# Reshaping a minibinder for a RiboL-PSP-HEPN protein

The target, a RiboL-PSP-HEPN domain-containing protein from Actinorugispora endophytica (possibly one domain of it): MNHAVVLRLASEFQGFSRQLHTESLDFLKGRLLPGQPQFWTYLLVPYTKASILNTGNATAKALAEDFGLFGVLLWEKLRQTYPGQVDAWRRELNWLNKARNALAHEDYNQLVKLTADSVSIDDARARKWKTVLDELTEGIDRIVGDHFGIVFGVRPW

The starting design, a 66-residue helical minibinder: MSAVERLINSTTNPKARVLLELLRDLQQLDERVASGSISDEDAGRAIVEIADRFDRRRDEAKAAEQ

This is the structural model for those sequences.
Amino acid sequence: MNHAVVLRLASEFQGFSRQLHTESLDFLKGRLLPGQPQFWTYLLVPYTKASILNTGNATAKALAEDFGLFGVLLWEKLRQTYPGQVDAWRRELNWLNKARNALAHEDYNQLVKLTADSVSIDDARARKWKTVLDELTEGIDRIVGDHFGIVFGVRPW
Amino acid sequence: MSAVERLINSTTNPKARVLLELLRDLQQLDERVASGSISDEDAGRAIVEIADRFDRRRDEAKAAEQ
């Protein structure tokens, strides 16, 4: 049983997501009007201040909304780039976040519901979530970097 | 046609289009500032106009969603 591993995986992916979003904003600030930094505070900070990634789990919805601030349709682009994989990634991410919340809050009824859906928190599932998160991380990084590469002619990373 | 204009033209999502239009407008202004073809005073006015247009278009896209 790997409750600590599951909590760690969810936390690491949340950290990755927040960091990528911050690096994206920093890239924009460095590429657009670099001599006018006060206007970036005016233009971007008010609506990024309510960023869902900064205040909650890295859910499919939070990723779509926060990276959507850069004009990219994240899940649509992921599905185009990785056909046949993205629906499974999204489903596993949803289950991971439910498991993480159940473990963090000691919600044993929710853990029973997950097991009834064949989502047992065991070594095999933890390894599957690690693989899914690694693939999703690489995919998100590629889609966001490709988007900025198209818009600015140079990739941020 | 620029790459960002091609993205704008192909995007069917109104919220995404508004954000891409903001990026295009800021890119165009940045080019004018970098080339010296716009004064600092005029660049300041242009930024306010870009921000006002973005706020209006964002609110319109939100309203249309409901």

The site is largely hydrophobic. The binder's second helix runs past target L32, L33, L43, L69 and F152. Its first helix touches target I150, the loop between them meets L73, and its third helix reaches F39 and Y42.

Every structure here, and every gain, loss or tie, is a computational estimate and not a measurement. Each variant is made from and compared with the best design so far, called the reference. Substitutions always name binder residues, and since they come in pairs, their individual effects are inferences.

## 1. N13Y and L26A

What happens when a loop residue grows and a second-helix residue shrinks?

Result: The variant is predicted to bind worse. In the reference, N13 touches target L73, and L26 sits against target L32 and L43. Alanine would give up much of that hydrophobic contact, but the variant cannot be placed reliably, so the cause is uncertain.

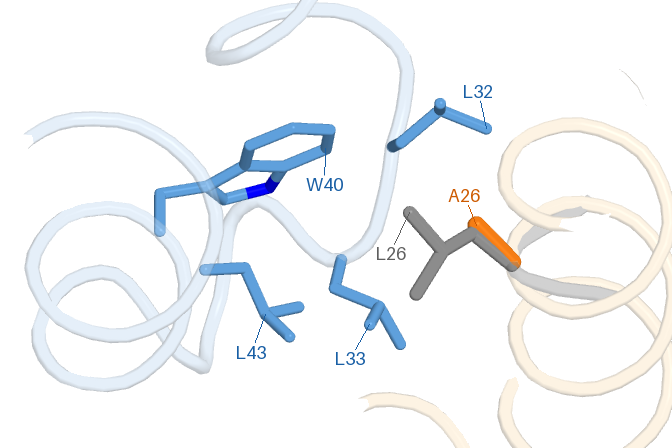
L26A near target L32, L33, W40 and L43, overlaid on the earlier pose, with the old side chain gray, the new one orange and target residues blue. Each close-up shows one of several predicted models, with close polar atoms joined by dashes; only those that persist from model to model count as bonds in the text.

## 2. A3L and N13W

Is there room for more bulk in the first helix and loop?

Result: Predicted binding is worse, again without a trustworthy pose. The small A3 and N13 originally meet target I150 and L73. Both aromatic substitutions at 13 accompany losses, hinting that a ring fits poorly there.

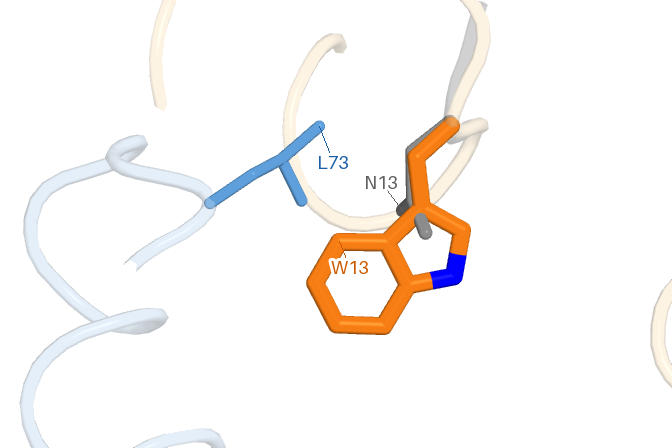
N13W beside target L73, overlaid on the earlier pose.

## 3. L19M and I47V

How do conservative swaps in the second and third helices fare?

Result: This variant is predicted to bind far better and becomes the reference. M19 keeps the leucine's contact with target L69 and adds G71. Position 47 trades target L33 for Y42 and L43 while keeping F39. Binder L22 and L23 also gain contact with target Y47 and L28, respectively. Flexible methionine and shorter valine may let the helices settle more closely.

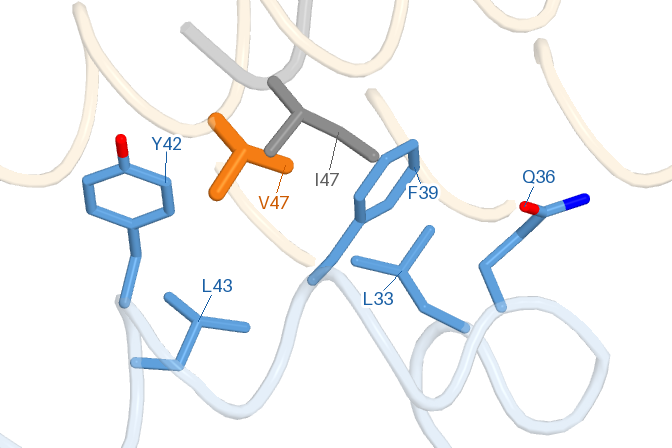
I47V among target L33, Q36, F39, Y42 and L43.

## 4. Q27W and D30Y

What do aromatic rings do on neighboring turns of the second helix?

Result: The variant is predicted to bind far worse, and its placement is uncertain. Both original residues touch target L32, and they hydrogen-bond to the target backbone, Q27 at V151 and D30 at L33. Large rings may crowd this area and disrupt those bonds.

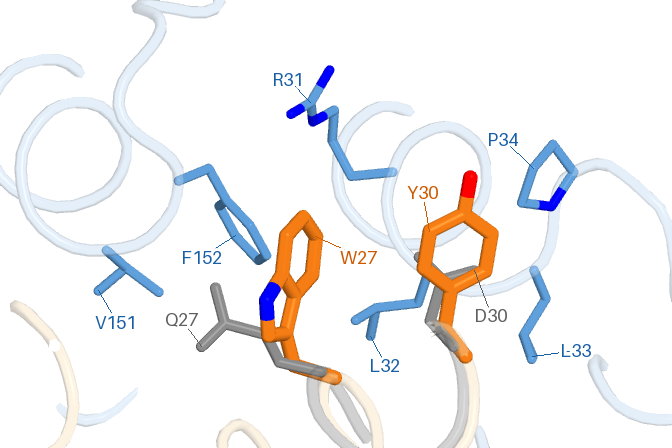
Q27W and D30Y near target R31, L32, L33, P34, V151 and F152.

## 5. D40T and A51K

What follows from removing a negative charge and adding a positive one on the third helix?

Result: The pair is predicted to bind better and joins the reference. A51 has no consistent target contact by this stage, whereas K51 reaches target Y42 and P46, plausibly using its long hydrocarbon stem. Position 40 only grazes target Q36 and F39 before, and these plus Q38 after.

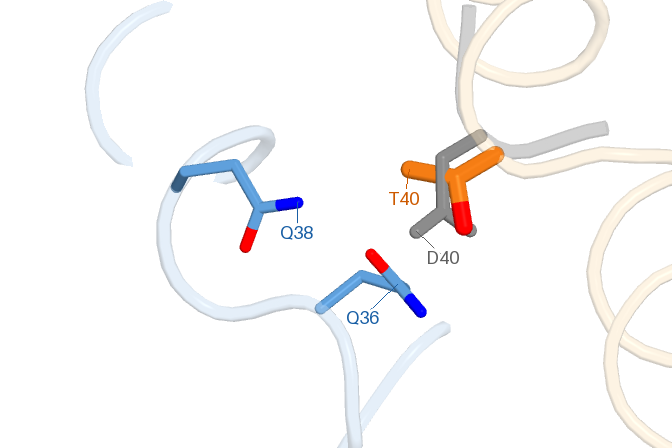
D40T beside target Q36 and Q38.

## 6. L22N and Q27H

How does the second helix take these polar replacements?

Result: Predicted binding is about unchanged, so the reference stays. N22 replaces leucine's packing against target Y47 with a hydrogen bond. H27 keeps target F152 but loses L32 and the bond to V151. Contacts elsewhere come and go, and the exchanges may roughly cancel.

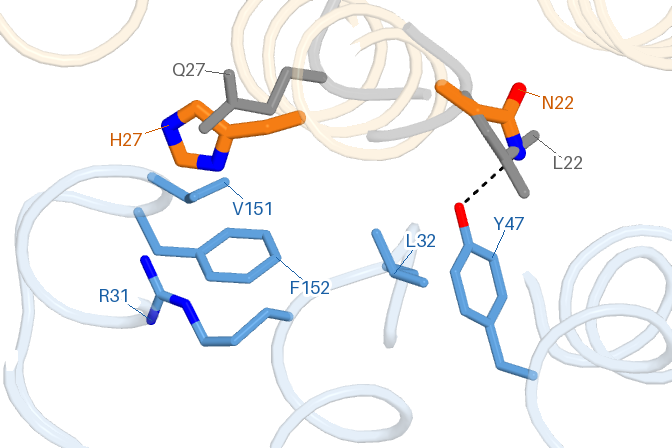
Q27H and L22N with target R31, L32, Y47, V151 and F152.

## 7. A16I and F54Y

What about a branched residue early in the second helix and an extra hydroxyl on the third?

Result: The prediction is for far worse binding. A16 touches target L73, but I16 meets Y47 instead, suggesting a displaced binder. F54 rests against target P46, while Y54 merely brushes Y42.

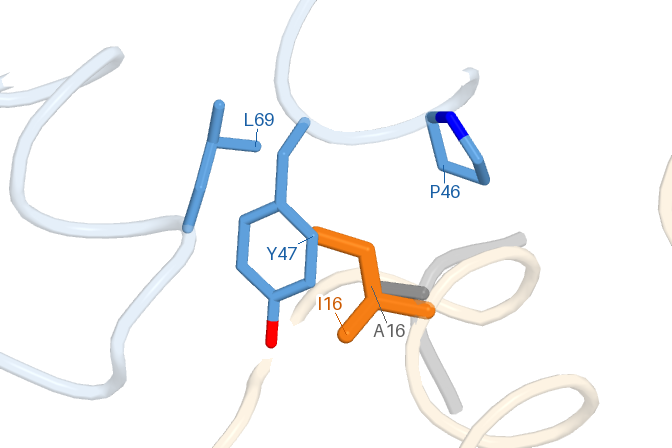
A16I near target P46, Y47 and L69, with the old binder overlaid on the new pose.

## 8. A3S and L23Y

What comes of a serine in the first helix and a tyrosine midway along the second?

Result: This pair is predicted to bind far worse. S3 keeps target I150 and adds a bond to its backbone. L23 touches only target L28, whereas Y23 also reaches L32, F70, V151 and F152 and bonds to the F70 backbone. However, binder Q27 loses target L32, V33 loses L33, and D30 loses its backbone bond. The ring may gain its contacts at its neighbors' expense.

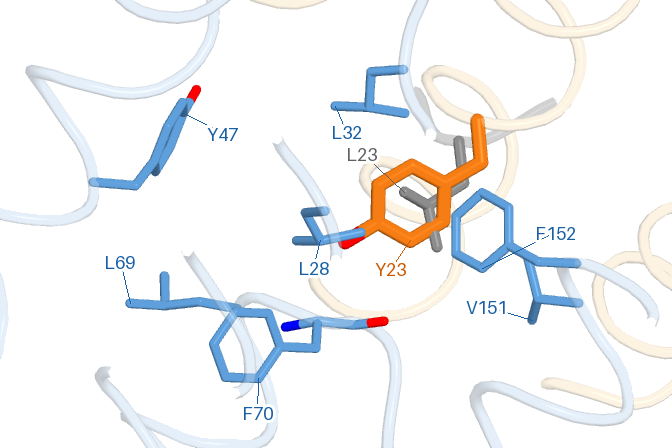
L23Y among target L28, L32, Y47, L69, F70, V151 and F152.

## 9. L23F and L29I

How does a ring without the hydroxyl fare, alongside a leucine isomer?

Result: The variant is predicted to bind worse. F23 reaches the same residues as tyrosine, and again binder Q27 and V33 lose target L32 and L33. I29 also drops the leucine's contact with L33. The repeated pattern suggests that a ring at 23 unsettles the helix.

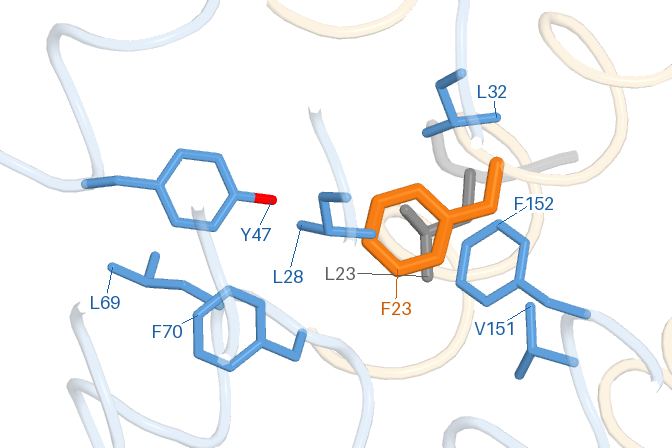
L23F among target L28, L32, Y47, L69, F70, V151 and F152.

## 10. L20M and L22M

Can methionine stand in for these second-helix leucines?

Result: Binding is predicted to be worse. The pose shifts, moving position 20 from target G71 to F70, and position 22 from Y47 to Y42 and L43. The binder's first helix trades target I150 for V151 and F152, and N13 leaves L73. The leucines may help hold the binder's alignment.

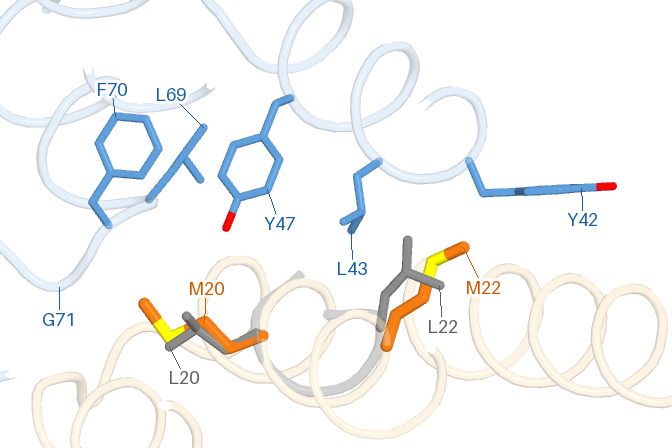
L20M and L22M near target Y42, L43, Y47, L69, F70 and G71, with the old binder overlaid on the new pose.

## 11. K51H and F54R

What if the ring and the positive charge exchange places on the third helix?

Result: The variant is predicted to bind far worse. H51 keeps target Y42 and P46 and adds L43, including a backbone bond, while R54 still touches P46. Binder L23, Q27 and A43 lose contacts, but these changes do not clearly explain so large a drop.

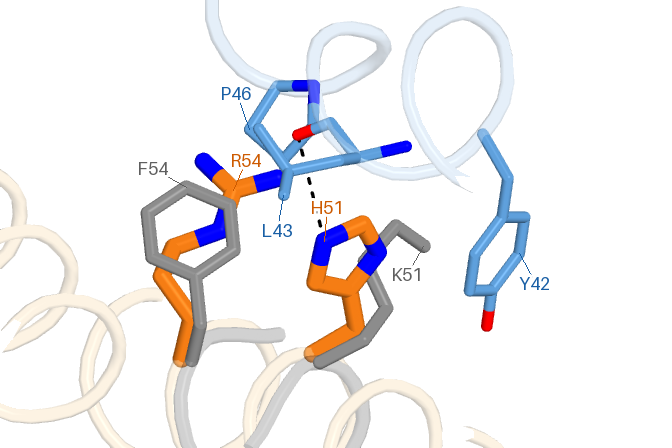
K51H and F54R beside target Y42, L43 and P46.

## 12. V47F and F54Q

Can the third helix carry its phenylalanine two turns earlier?

Result: Predicted binding is far worse. F47 retains target F39 and Y42 but loses L43, and Q54 lets go of P46. Every replacement of F54 accompanies a large loss, suggesting that its nonpolar ring suits the proline or supports the binder's fold.

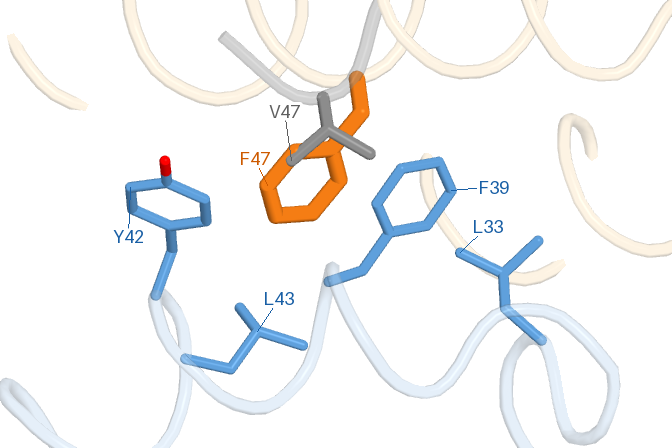
V47F among target L33, F39, Y42 and L43.

## 13. L29N and D30Y

How do an amide and a ring fare side by side, late in the second helix?

Result: They are predicted to bind far worse, and no dependable pose emerges. In the reference, both positions touch target L33, with D30 also bonding to its backbone. Asparagine is a poor hydrophobic partner, and D30Y recurs from variant 4, so either could be responsible.

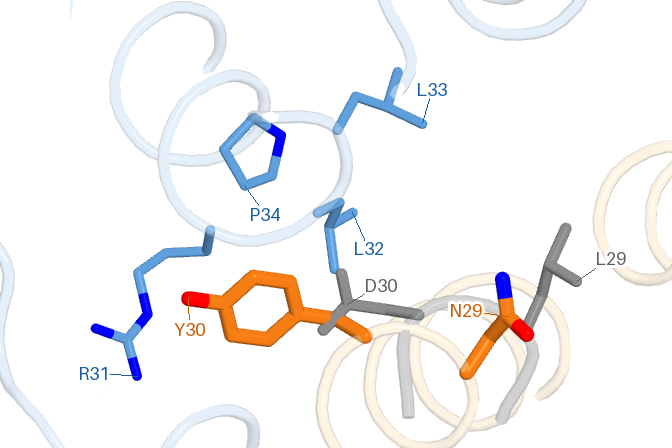
D30Y and L29N near target R31, L32, L33 and P34.

## 14. L22M and L29K

What do longer, flexible side chains do at these second-helix positions?

Result: This variant is also predicted to bind far worse, with its position unresolved. The original L22 meets target Y47, and L29 meets L33. Losses with isoleucine, asparagine and lysine suggest that 29 needs leucine's shape as well as its hydrophobicity, though L22M also appears in an earlier loss.

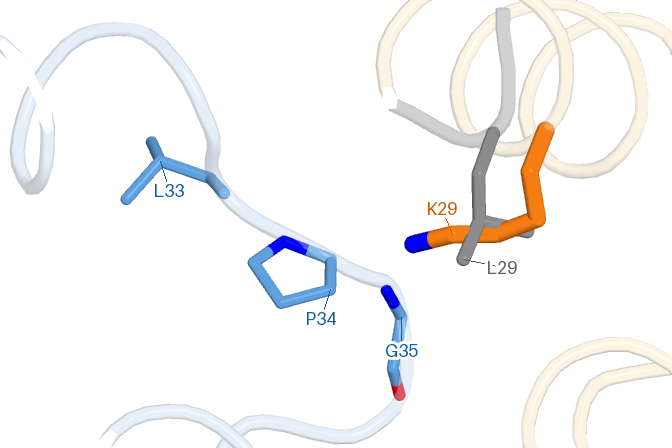
L29K near target L33, P34 and G35.

## 15. A3I and N13Q

What about moderate enlargements in the first helix and loop?

Result: The variant is predicted to bind worse. I3 and Q13 keep their predecessors' target partners, I150 and L73, while binder V33 loses target L33. The extra size brings no new partner, but the contacts leave the decline largely unexplained.

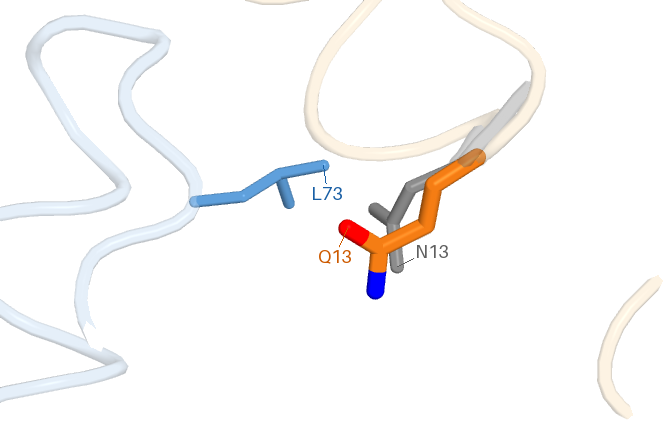
N13Q beside target L73.

## 16. A16R and T40V

How do arginine in the second helix and valine in the third compare?

Result: Predicted binding holds about level, and neither is kept. R16 retains target L73 and adds G71, bonding to its backbone. V40 makes firmer contact with target Q36 than threonine does. The cost of ordering a long arginine may offset these gains.

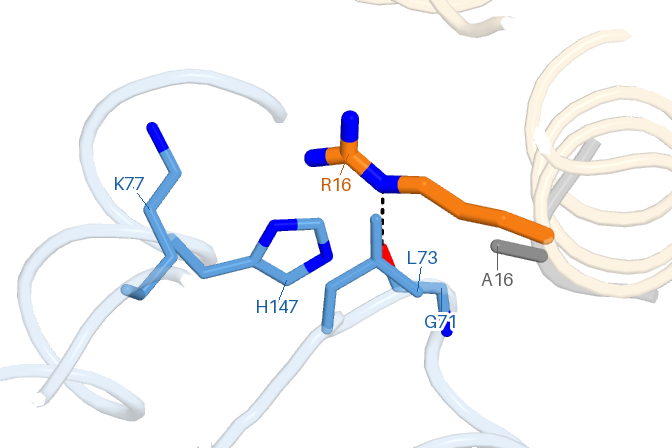
A16R near target G71, L73, K77 and H147.

## 17. A16N and Q27M

What happens when the second helix gains one amide and loses another?

Result: The variant is predicted to bind better and becomes the reference. N16 keeps alanine's contact with target L73 and bonds to the G71 backbone, using a shorter side chain than arginine. M27 gives up glutamine's bond to target V151 but nestles against L32, V151 and F152, a hydrophobic patch that plausibly suits methionine. Binder L7 loses target I150.

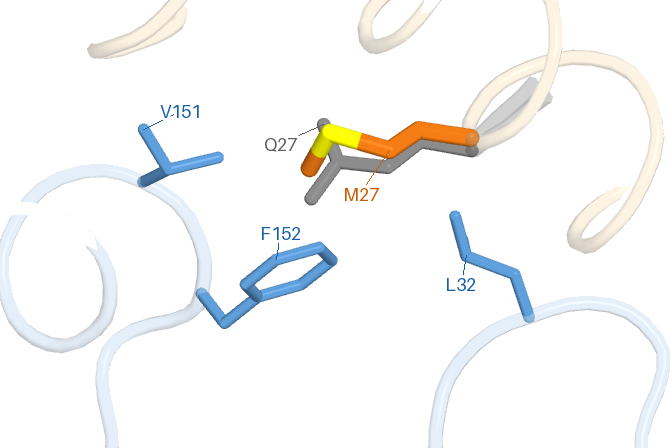
Q27M against target L32, V151 and F152.

## 18. D30R and A34R

What do arginines do toward the end of the second helix?

Result: Binding is predicted to be worse. R30 keeps target L32 but exchanges aspartate's backbone bond at L33 for one at R31. Both it and binder V33 lose contact with L33, which may explain the decline. Position 34 has no lasting target contact as either residue.

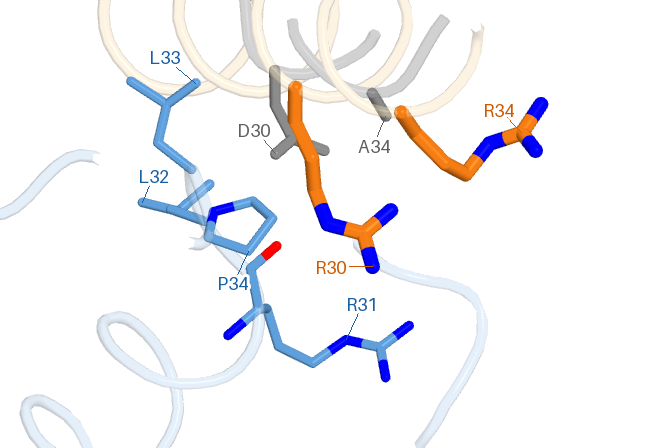
D30R and A34R near target R31, L32, L33 and P34.

## The final design and what this target wants

The best design is variant 17, carrying A16N, L19M, Q27M, D40T, I47V and A51K. It is predicted to bind far better than the start, with a confidently modelled interface.

Final sequence: MSAVERLINSTTNPKNRVMLELLRDLMQLDERVASGSISTEDAGRAVVEIKDRFDRRRDEAKAAEQ

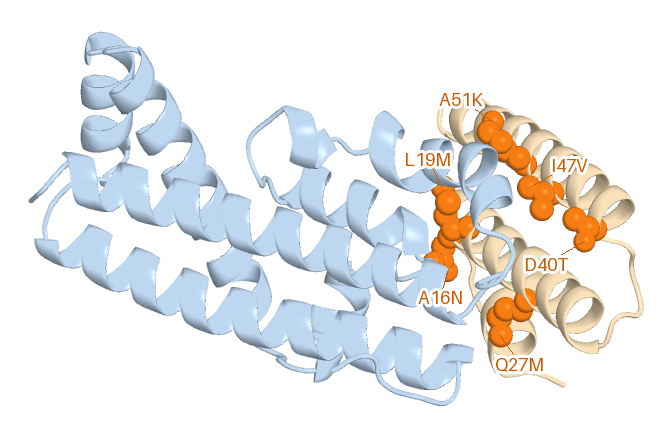
The final complex, with the target pale blue, the binder pale orange and side chains that differ from the start as orange spheres.

The predictions favor a second helix lined with nonaromatic hydrophobic residues: M19 against target L69, L20 against G71, L26 against L32 and L43, M27 against L32, V151 and F152, and L29 and V33 against L33. Binder L22 meets target Y47, where asparagine also appears tolerable. Short polar residues bond to the target backbone on either side, N16 at G71 and D30 at L33.

On the third helix, they favor compact V47 against target F39, Y42 and L43, long K51 across Y42 and P46, and F54 against P46. Binder A3 and N13, beside target I150 and L73, seem best left small.

With the caveat that no substitution is tested alone, the predictions argue against large rings at 13, 23, 27, 30 and 47, methionine at 22, and replacing L29, D30 or F54. Extra contacts at one position can still accompany worse predicted binding, often when the binder's hold around target L32 and L33 loosens.